# Substitutions in a minibinder against a bacterial SMP-30/gluconolactonase/LRE-like protein

The target is a bacterial protein containing an SMP-30/gluconolactonase/LRE-like domain. Its site consists of an exposed strand near the C-terminus and a neighbouring, largely hydrophobic patch.

Target sequence: MLFGRAAINGHYNLGRDHQGWRWSDALDSHGFVTAEPGERVFIANSSENRTYRGLIGEGGRVTDLTVFAERDGESVARQATGNVYIAYGQVFVHAPDGTLTRRIDVPERPLQSLFGGADGRTLFILTHHSLYALVP

Starting binder, 66 residues: MKLELIGELSERLREFIKRHGEETRRRVLEILVGNPENVDSFSAVDDVLIAKLKDGSVVKVYLEEE

Computed backbone of the complex, before any changes:
Amino acid sequence: MLFGRAAINGHYNLGRDHQGWRWSDALDSHGFVTAEPGERVFIANSSENRTYRGLIGEGGRVTDLTVFAERDGESVARQATGNVYIAYGQVFVHAPDGTLTRRIDVPERPLQSLFGGADGRTLFILTHHSLYALVP
Amino acid sequence: MKLELIGELSERLREFIKRHGEETRRRVLEILVGNPENVDSFSAVDDVLIAKLKDGSVVKVYLEEE
């Protein structure tokens, strides 16, 4: 499976960490959360309403692709603890094994999320009109 | 956990975000979260995000793929 540049903005430059985080022509994908070969990646597929977990290999190929959650996402963000936050209408929190554990209501549909803050535990949520922070 | 509104986006930034994809939105978000309280205004011209800080300084971020 090979990811190209056209379907996922900046896959060569996912967080400026790596090359090769590319989409598959067989997937309608977005929401990458990692950028290094040898690391896990989460890929949302709108056509299937699913988020996959995979492994980034050489040349940007994603292998070991398995269904992580039966949920699409505009954005997928991974907390250092392994919890995965999928933004799809609202923000849904999945444990590392894919189990849905929480729904976080946001006043406006989220477009992108990113962890930050002093200890990396604050989720910043960009919507069409506003910026929000989810503080633990 | 507590959800807090940090601030509203300017019209120019909203239009910029609207016409760009996920990586651009991520970079915009990184800029916003770095110093949200220190930013006076944002604008976008072509592929350049321009953040004017409250101290008068200007930060230019090129939002093109490298």

The binder's first strand initially paired with target L131–V135, while its second helix lay across target L111–L114, F124 and L126. All structures and binding changes here were computed, and none was checked by measurement. Each design was built on and compared with the template, meaning the best design so far.

## K2R/E66I

K2R/E66I was predicted to be on par with the template. Arginine kept lysine's backbone hydrogen bond to target V135, a bond that needs no particular side chain. Binder position 66 had no lasting contact either way.

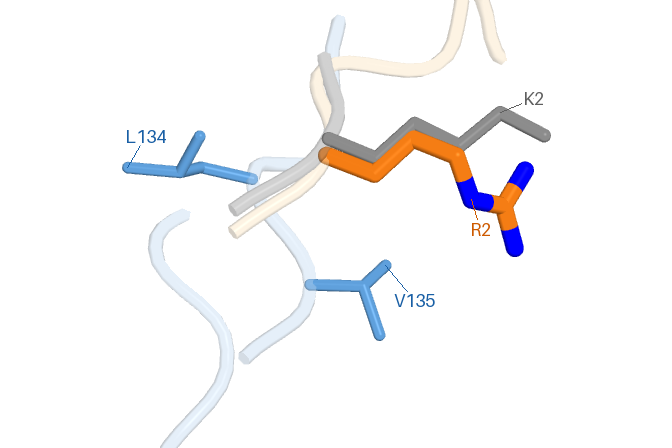
K2R beside target L134 and V135, with the old side chain gray, the new one orange and target residues blue. Dashes in these pictures mark polar contacts in a single prediction; the description keeps to bonds found in a majority of the models.

## L3K/I17H

Once L3K/I17H was made, the predicted interaction was badly undermined. The variant could not be placed reliably. Binder L3 had rested against target V106, Y132 and L134, and I17 had grazed target L111 and L126. Polar groups probably suited these greasy surroundings poorly, though either substitution could have been responsible.

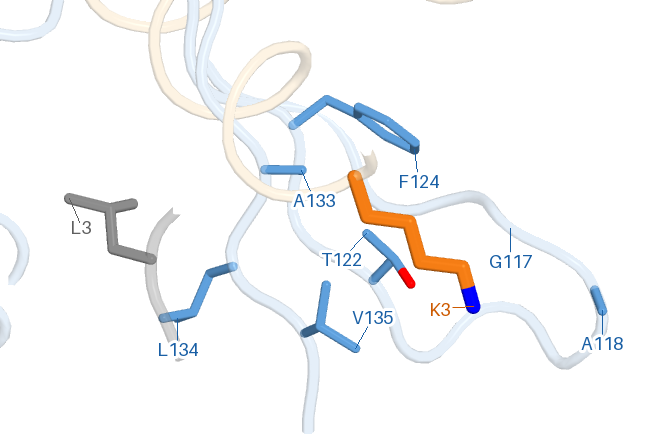
L3K near target F124 and A133–V135, with the variant laid onto the earlier design's pose.

## I6L/R27Y/E66H

All told, I6L/R27Y/E66H was expected to bind no differently. Leucine retained isoleucine's backbone bond to target L131 and its contacts with L131–A133, and also reached target F124. Binder positions 27 and 66 stayed out of the interface.

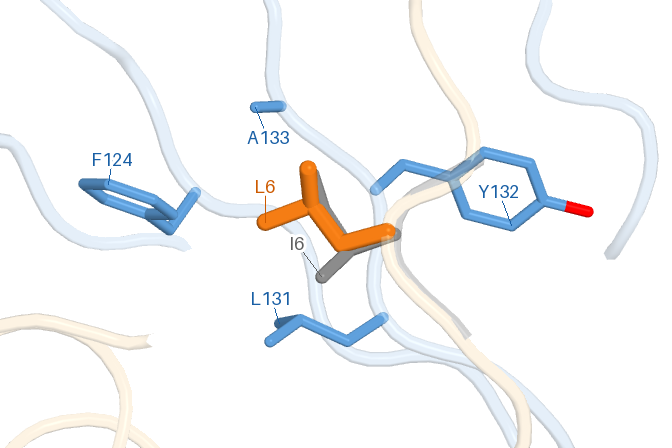
I6L among target F124 and L131–A133.

## L3F/E65W/E66H

L3F/E65W/E66H likely matched the template in predicted affinity. Phenylalanine kept leucine's partners and reached others, including target I104, P107 and I125, while binder L29 lost target F124. The substituted tail remained unengaged. There was evidently room for a ring at position 3, but more contact brought no net gain.

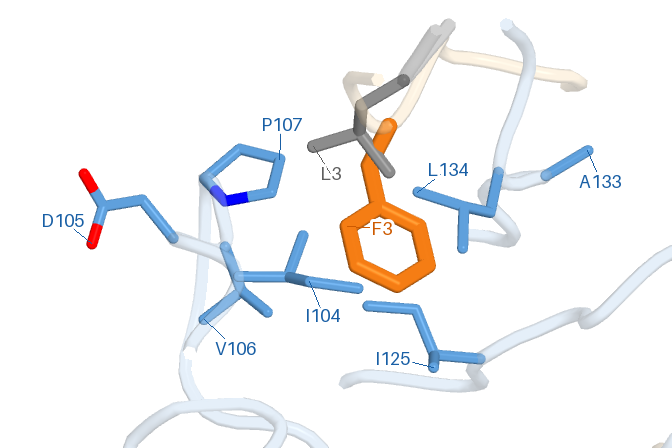
L3F with target I104–P107, I125, A133 and L134.

## K2E/G7W/T24H

With K2E/G7W/T24H in place, the modelled interaction was preserved. The backbone bond to target V135 survived the charge reversal. Tryptophan kept glycine's backbone bond to target L131 and also leaned on that residue, while binder position 24 stayed clear.

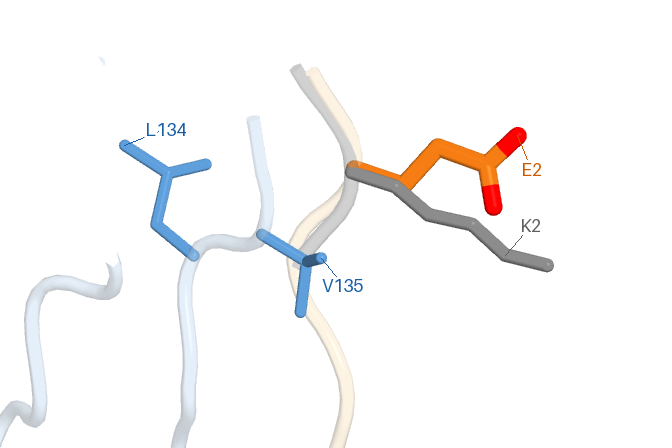
K2E beside target L134 and V135.

## E4A/E8M/R14Q

Overall, E4A/E8M/R14Q was predicted to bind like the template. Binder position 4 kept its backbone bond to target A133, and position 8 still only brushed target H129 and S130. Glutamine stayed against H129 but lost arginine's hydrogen bond to it and the contact with target H128, suggesting that both were dispensable.

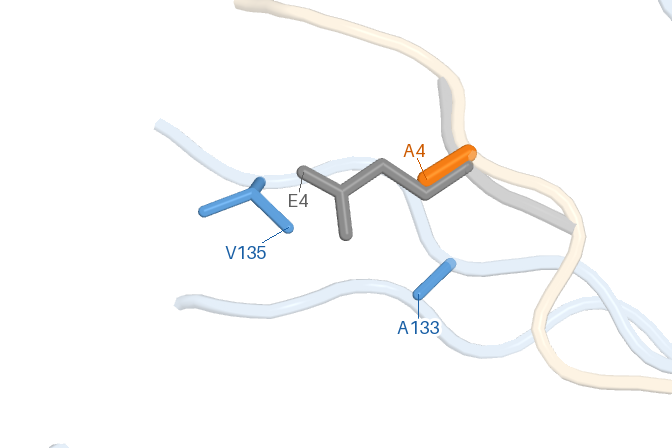
E4A next to target A133 and V135.

## M1Y/L9I

M1Y/L9I came out level with the template in the prediction. Tyrosine traded target I104 for V135 while staying against R102, L134 and P136. Isoleucine reproduced leucine's contacts with target L126, H129 and S130, including the backbone bond to H129.

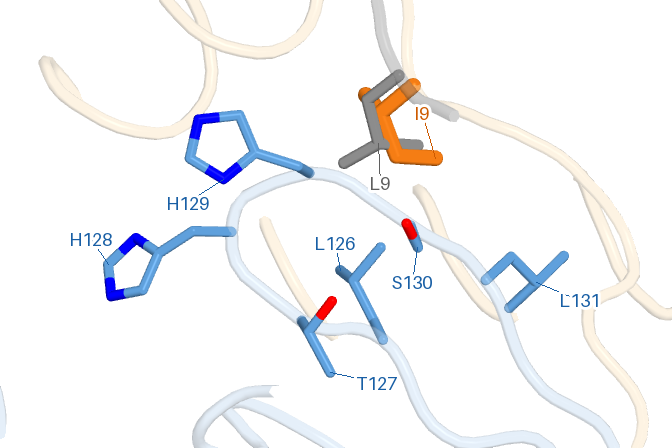
L9I alongside target L126–L131.

## E4L/L9I/V33E

After E4L/L9I/V33E, the computed interaction was weakened. No dependable binding arrangement emerged. L9I and another replacement of binder E4 had been tolerated earlier, so suspicion fell on V33E, which put a carboxylate where valine had met target F124. That remained an inference.

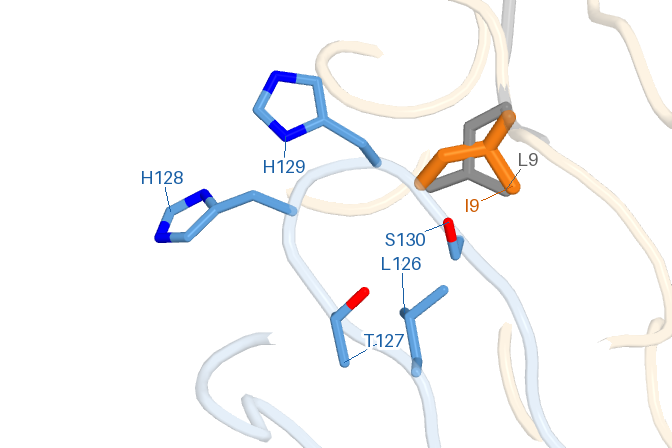
L9I near target L126–S130.

## E23R/G34V

On balance, E23R/G34V was predicted to bind more strongly, and it became the template. Binder E23 had only skimmed target N13 and L14, and neither new side chain held a lasting contact. The contacts did not explain this gain.

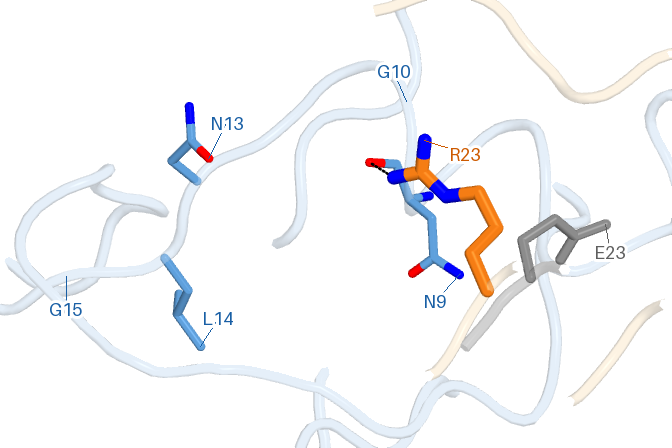
E23R near target N9, G10 and N13–G15.

## M1D/L9H/V33A

M1D/L9H/V33A was likely tighter than the template, by prediction, and was carried forward. Aspartate turned methionine's nonpolar contact with target R102 into a salt bridge. Histidine gave up target L126 but kept the backbone bond to H129, touched L131 and added hydrogen bonds to the backbone of target T127 and S130. Alanine retained target F124 and lost L114. The new polar pairings plausibly helped, but none was isolated.

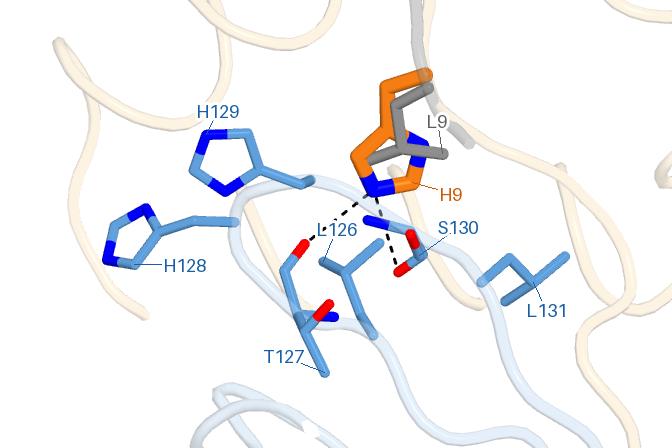
L9H alongside target L126–L131.

## E30R/L32A/Y62P

Once E30R/L32A/Y62P was made, the predicted interaction suffered. Arginine kept target L114 and added target F32. Binder position 32 remained marginal, and position 62 lost a faint contact with target H30. These small changes explained little. Shrinking a helix leucine or putting proline in a strand may have unsettled the binder itself.

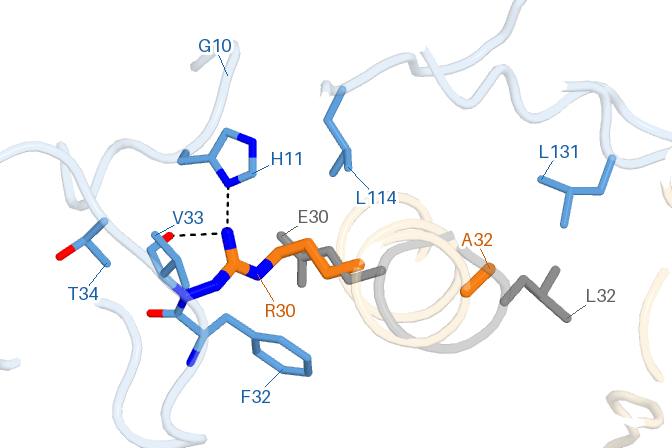
E30R and L32A with target F32, L114 and L131.

## D1M/L5P/Y62N

All told, D1M/L5P/Y62N was expected to bind as the template did. Methionine gave up the salt bridge to target R102, so that bridge seemed inessential. Proline maintained leucine's contact with target Y132, and asparagine lost tyrosine's glancing contact with target H30.

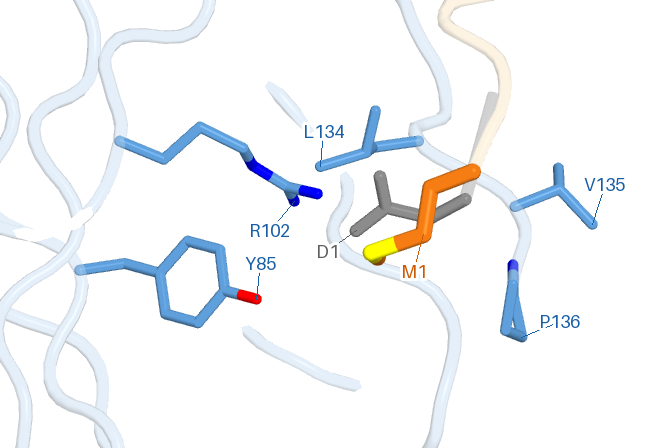
D1M near target R102 and L134–P136.

## E22D/R25D

E22D/R25D was predicted to be far looser than the template. The binder shifted on the target. Its E22 had just grazed target E74 and Q112, whereas D22 sat close to the like-charged E74. D25 lost arginine's contact with target L111. Charge repulsion and lost packing may both have contributed.

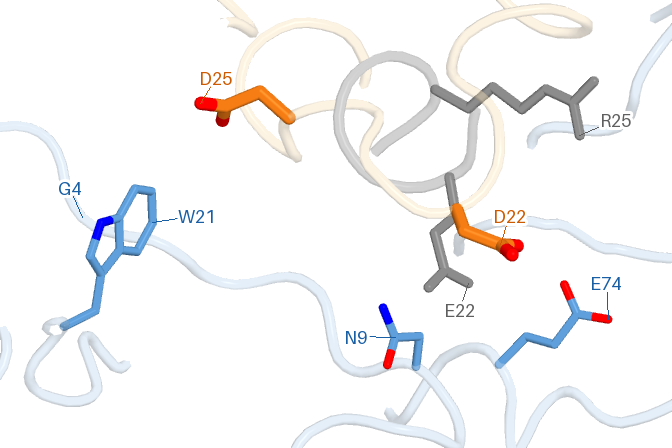
E22D and R25D with target W21 and E74, the old binder laid onto the new pose.

## I6A/G7A/R14Q

With I6A/G7A/R14Q, the modelled interaction was strengthened, and this design became the template. Both alanines kept their backbone bonds to target L131, although binder position 6 lost target Y132 and A133. Glutamine touched target H129 as arginine had, and binder E22 now lay near target E74. The contacts offered no clear reason for the gain. R14Q had appeared in a neutral design, which hinted at the alanines without singling them out.

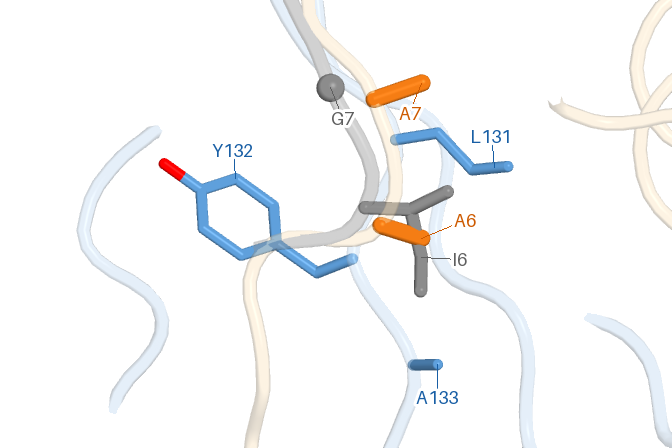
I6A and G7A against target L131–A133.

## E22Q/L29K/P36D

Overall, E22Q/L29K/P36D was predicted to bind much more weakly. The binder moved. Its L29 had nestled among target Q112, S113, L114, F124 and L126, but lysine kept only Q112. Binder positions 22 and 36 also lost contact. A charge in that hydrophobic patch was the likeliest culprit, and removing the like charge beside target E74 did not compensate.

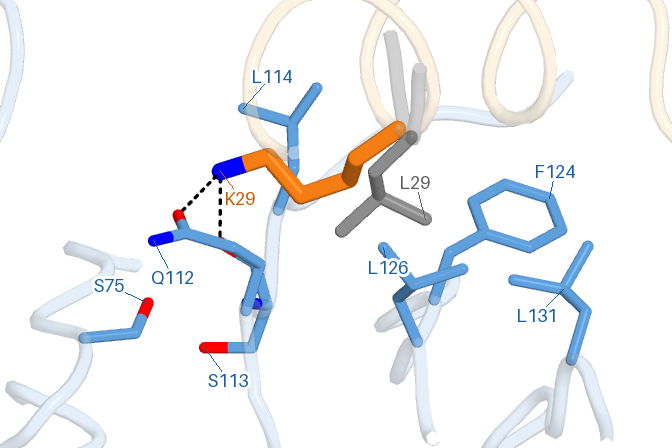
L29K with target Q112–L114, F124 and L126.

## D1P/L29M/E30M

D1P/L29M/E30M fell far below the template in predicted affinity. Proline lost the salt bridge to target R102 and the contact with P136. Binder M29 retained all of leucine's partners and added target L131, while M30 still met target L114. The contacts hardly accounted for so large a drop, although leucine's branched shape may have fitted better.

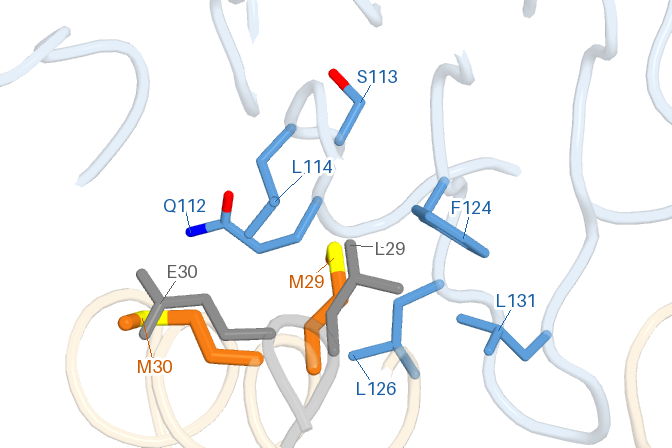
L29M and E30M with target Q112–L114, F124, L126 and L131.

## K2H/A33H

After K2H/A33H, the computed interaction was severely undermined. Binder H2 kept its backbone bond to target V135, but H33 met target G116 instead of F124, and the binder was displaced. Since position 2 had accepted other residues, the larger, polar side chain at 33 was the more probable cause.

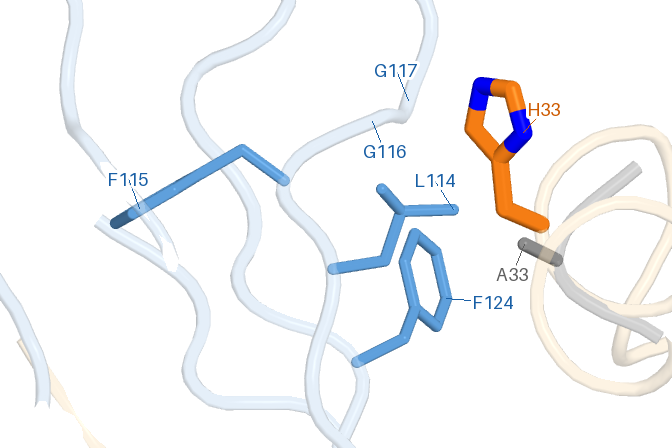
A33H near target L114–G117 and F124.

## The final design and what the target wants

The best design overall carried M1D/I6A/G7A/L9H/R14Q/E23R/V33A/G34V. It was predicted to bind far better than the start, with a confidently modelled interface.

Final binder: DKLELAAEHSERLQEFIKRHGERTRRRVLEILAVNPENVDSFSAVDDVLIAKLKDGSVVKVYLEEE

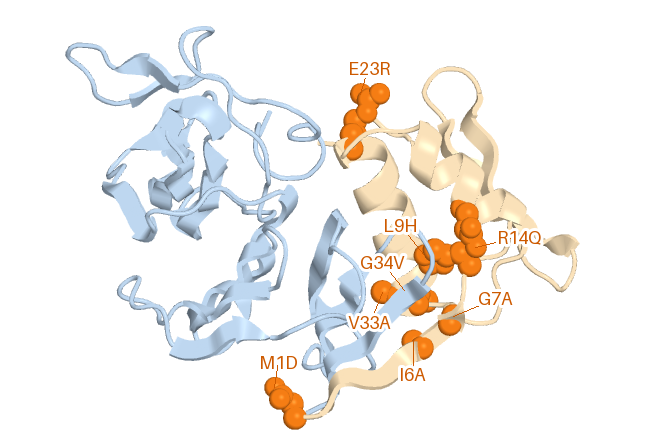
The final complex, with the target pale blue, the binder pale orange and side chains differing from the start as orange spheres.

The predictions favored a binder strand paired with target L131–V135 through the backbone of positions 2, 4, 6 and 7. Side chains there were fairly free, and alanine was enough at 6 and 7. Position 3 suited a hydrophobe, leucine or phenylalanine, against target V106, Y132 and L134. Histidine at binder position 9 could hydrogen-bond to the backbone of target T127 and S130, while aspartate at position 1, facing target R102, looked optional.

On the helix, the predictions favored leucine at 29 in the patch around target L114, F124 and L126, a small nonpolar residue at 33 against F124, and arginine at 25 over target L111. They argued against lysine at 3 or 29, glutamate or histidine at 33, and paired aspartates at 22 and 25, with even methionine at 29 in doubt. Because every design combined substitutions, each of these preferences is an inference.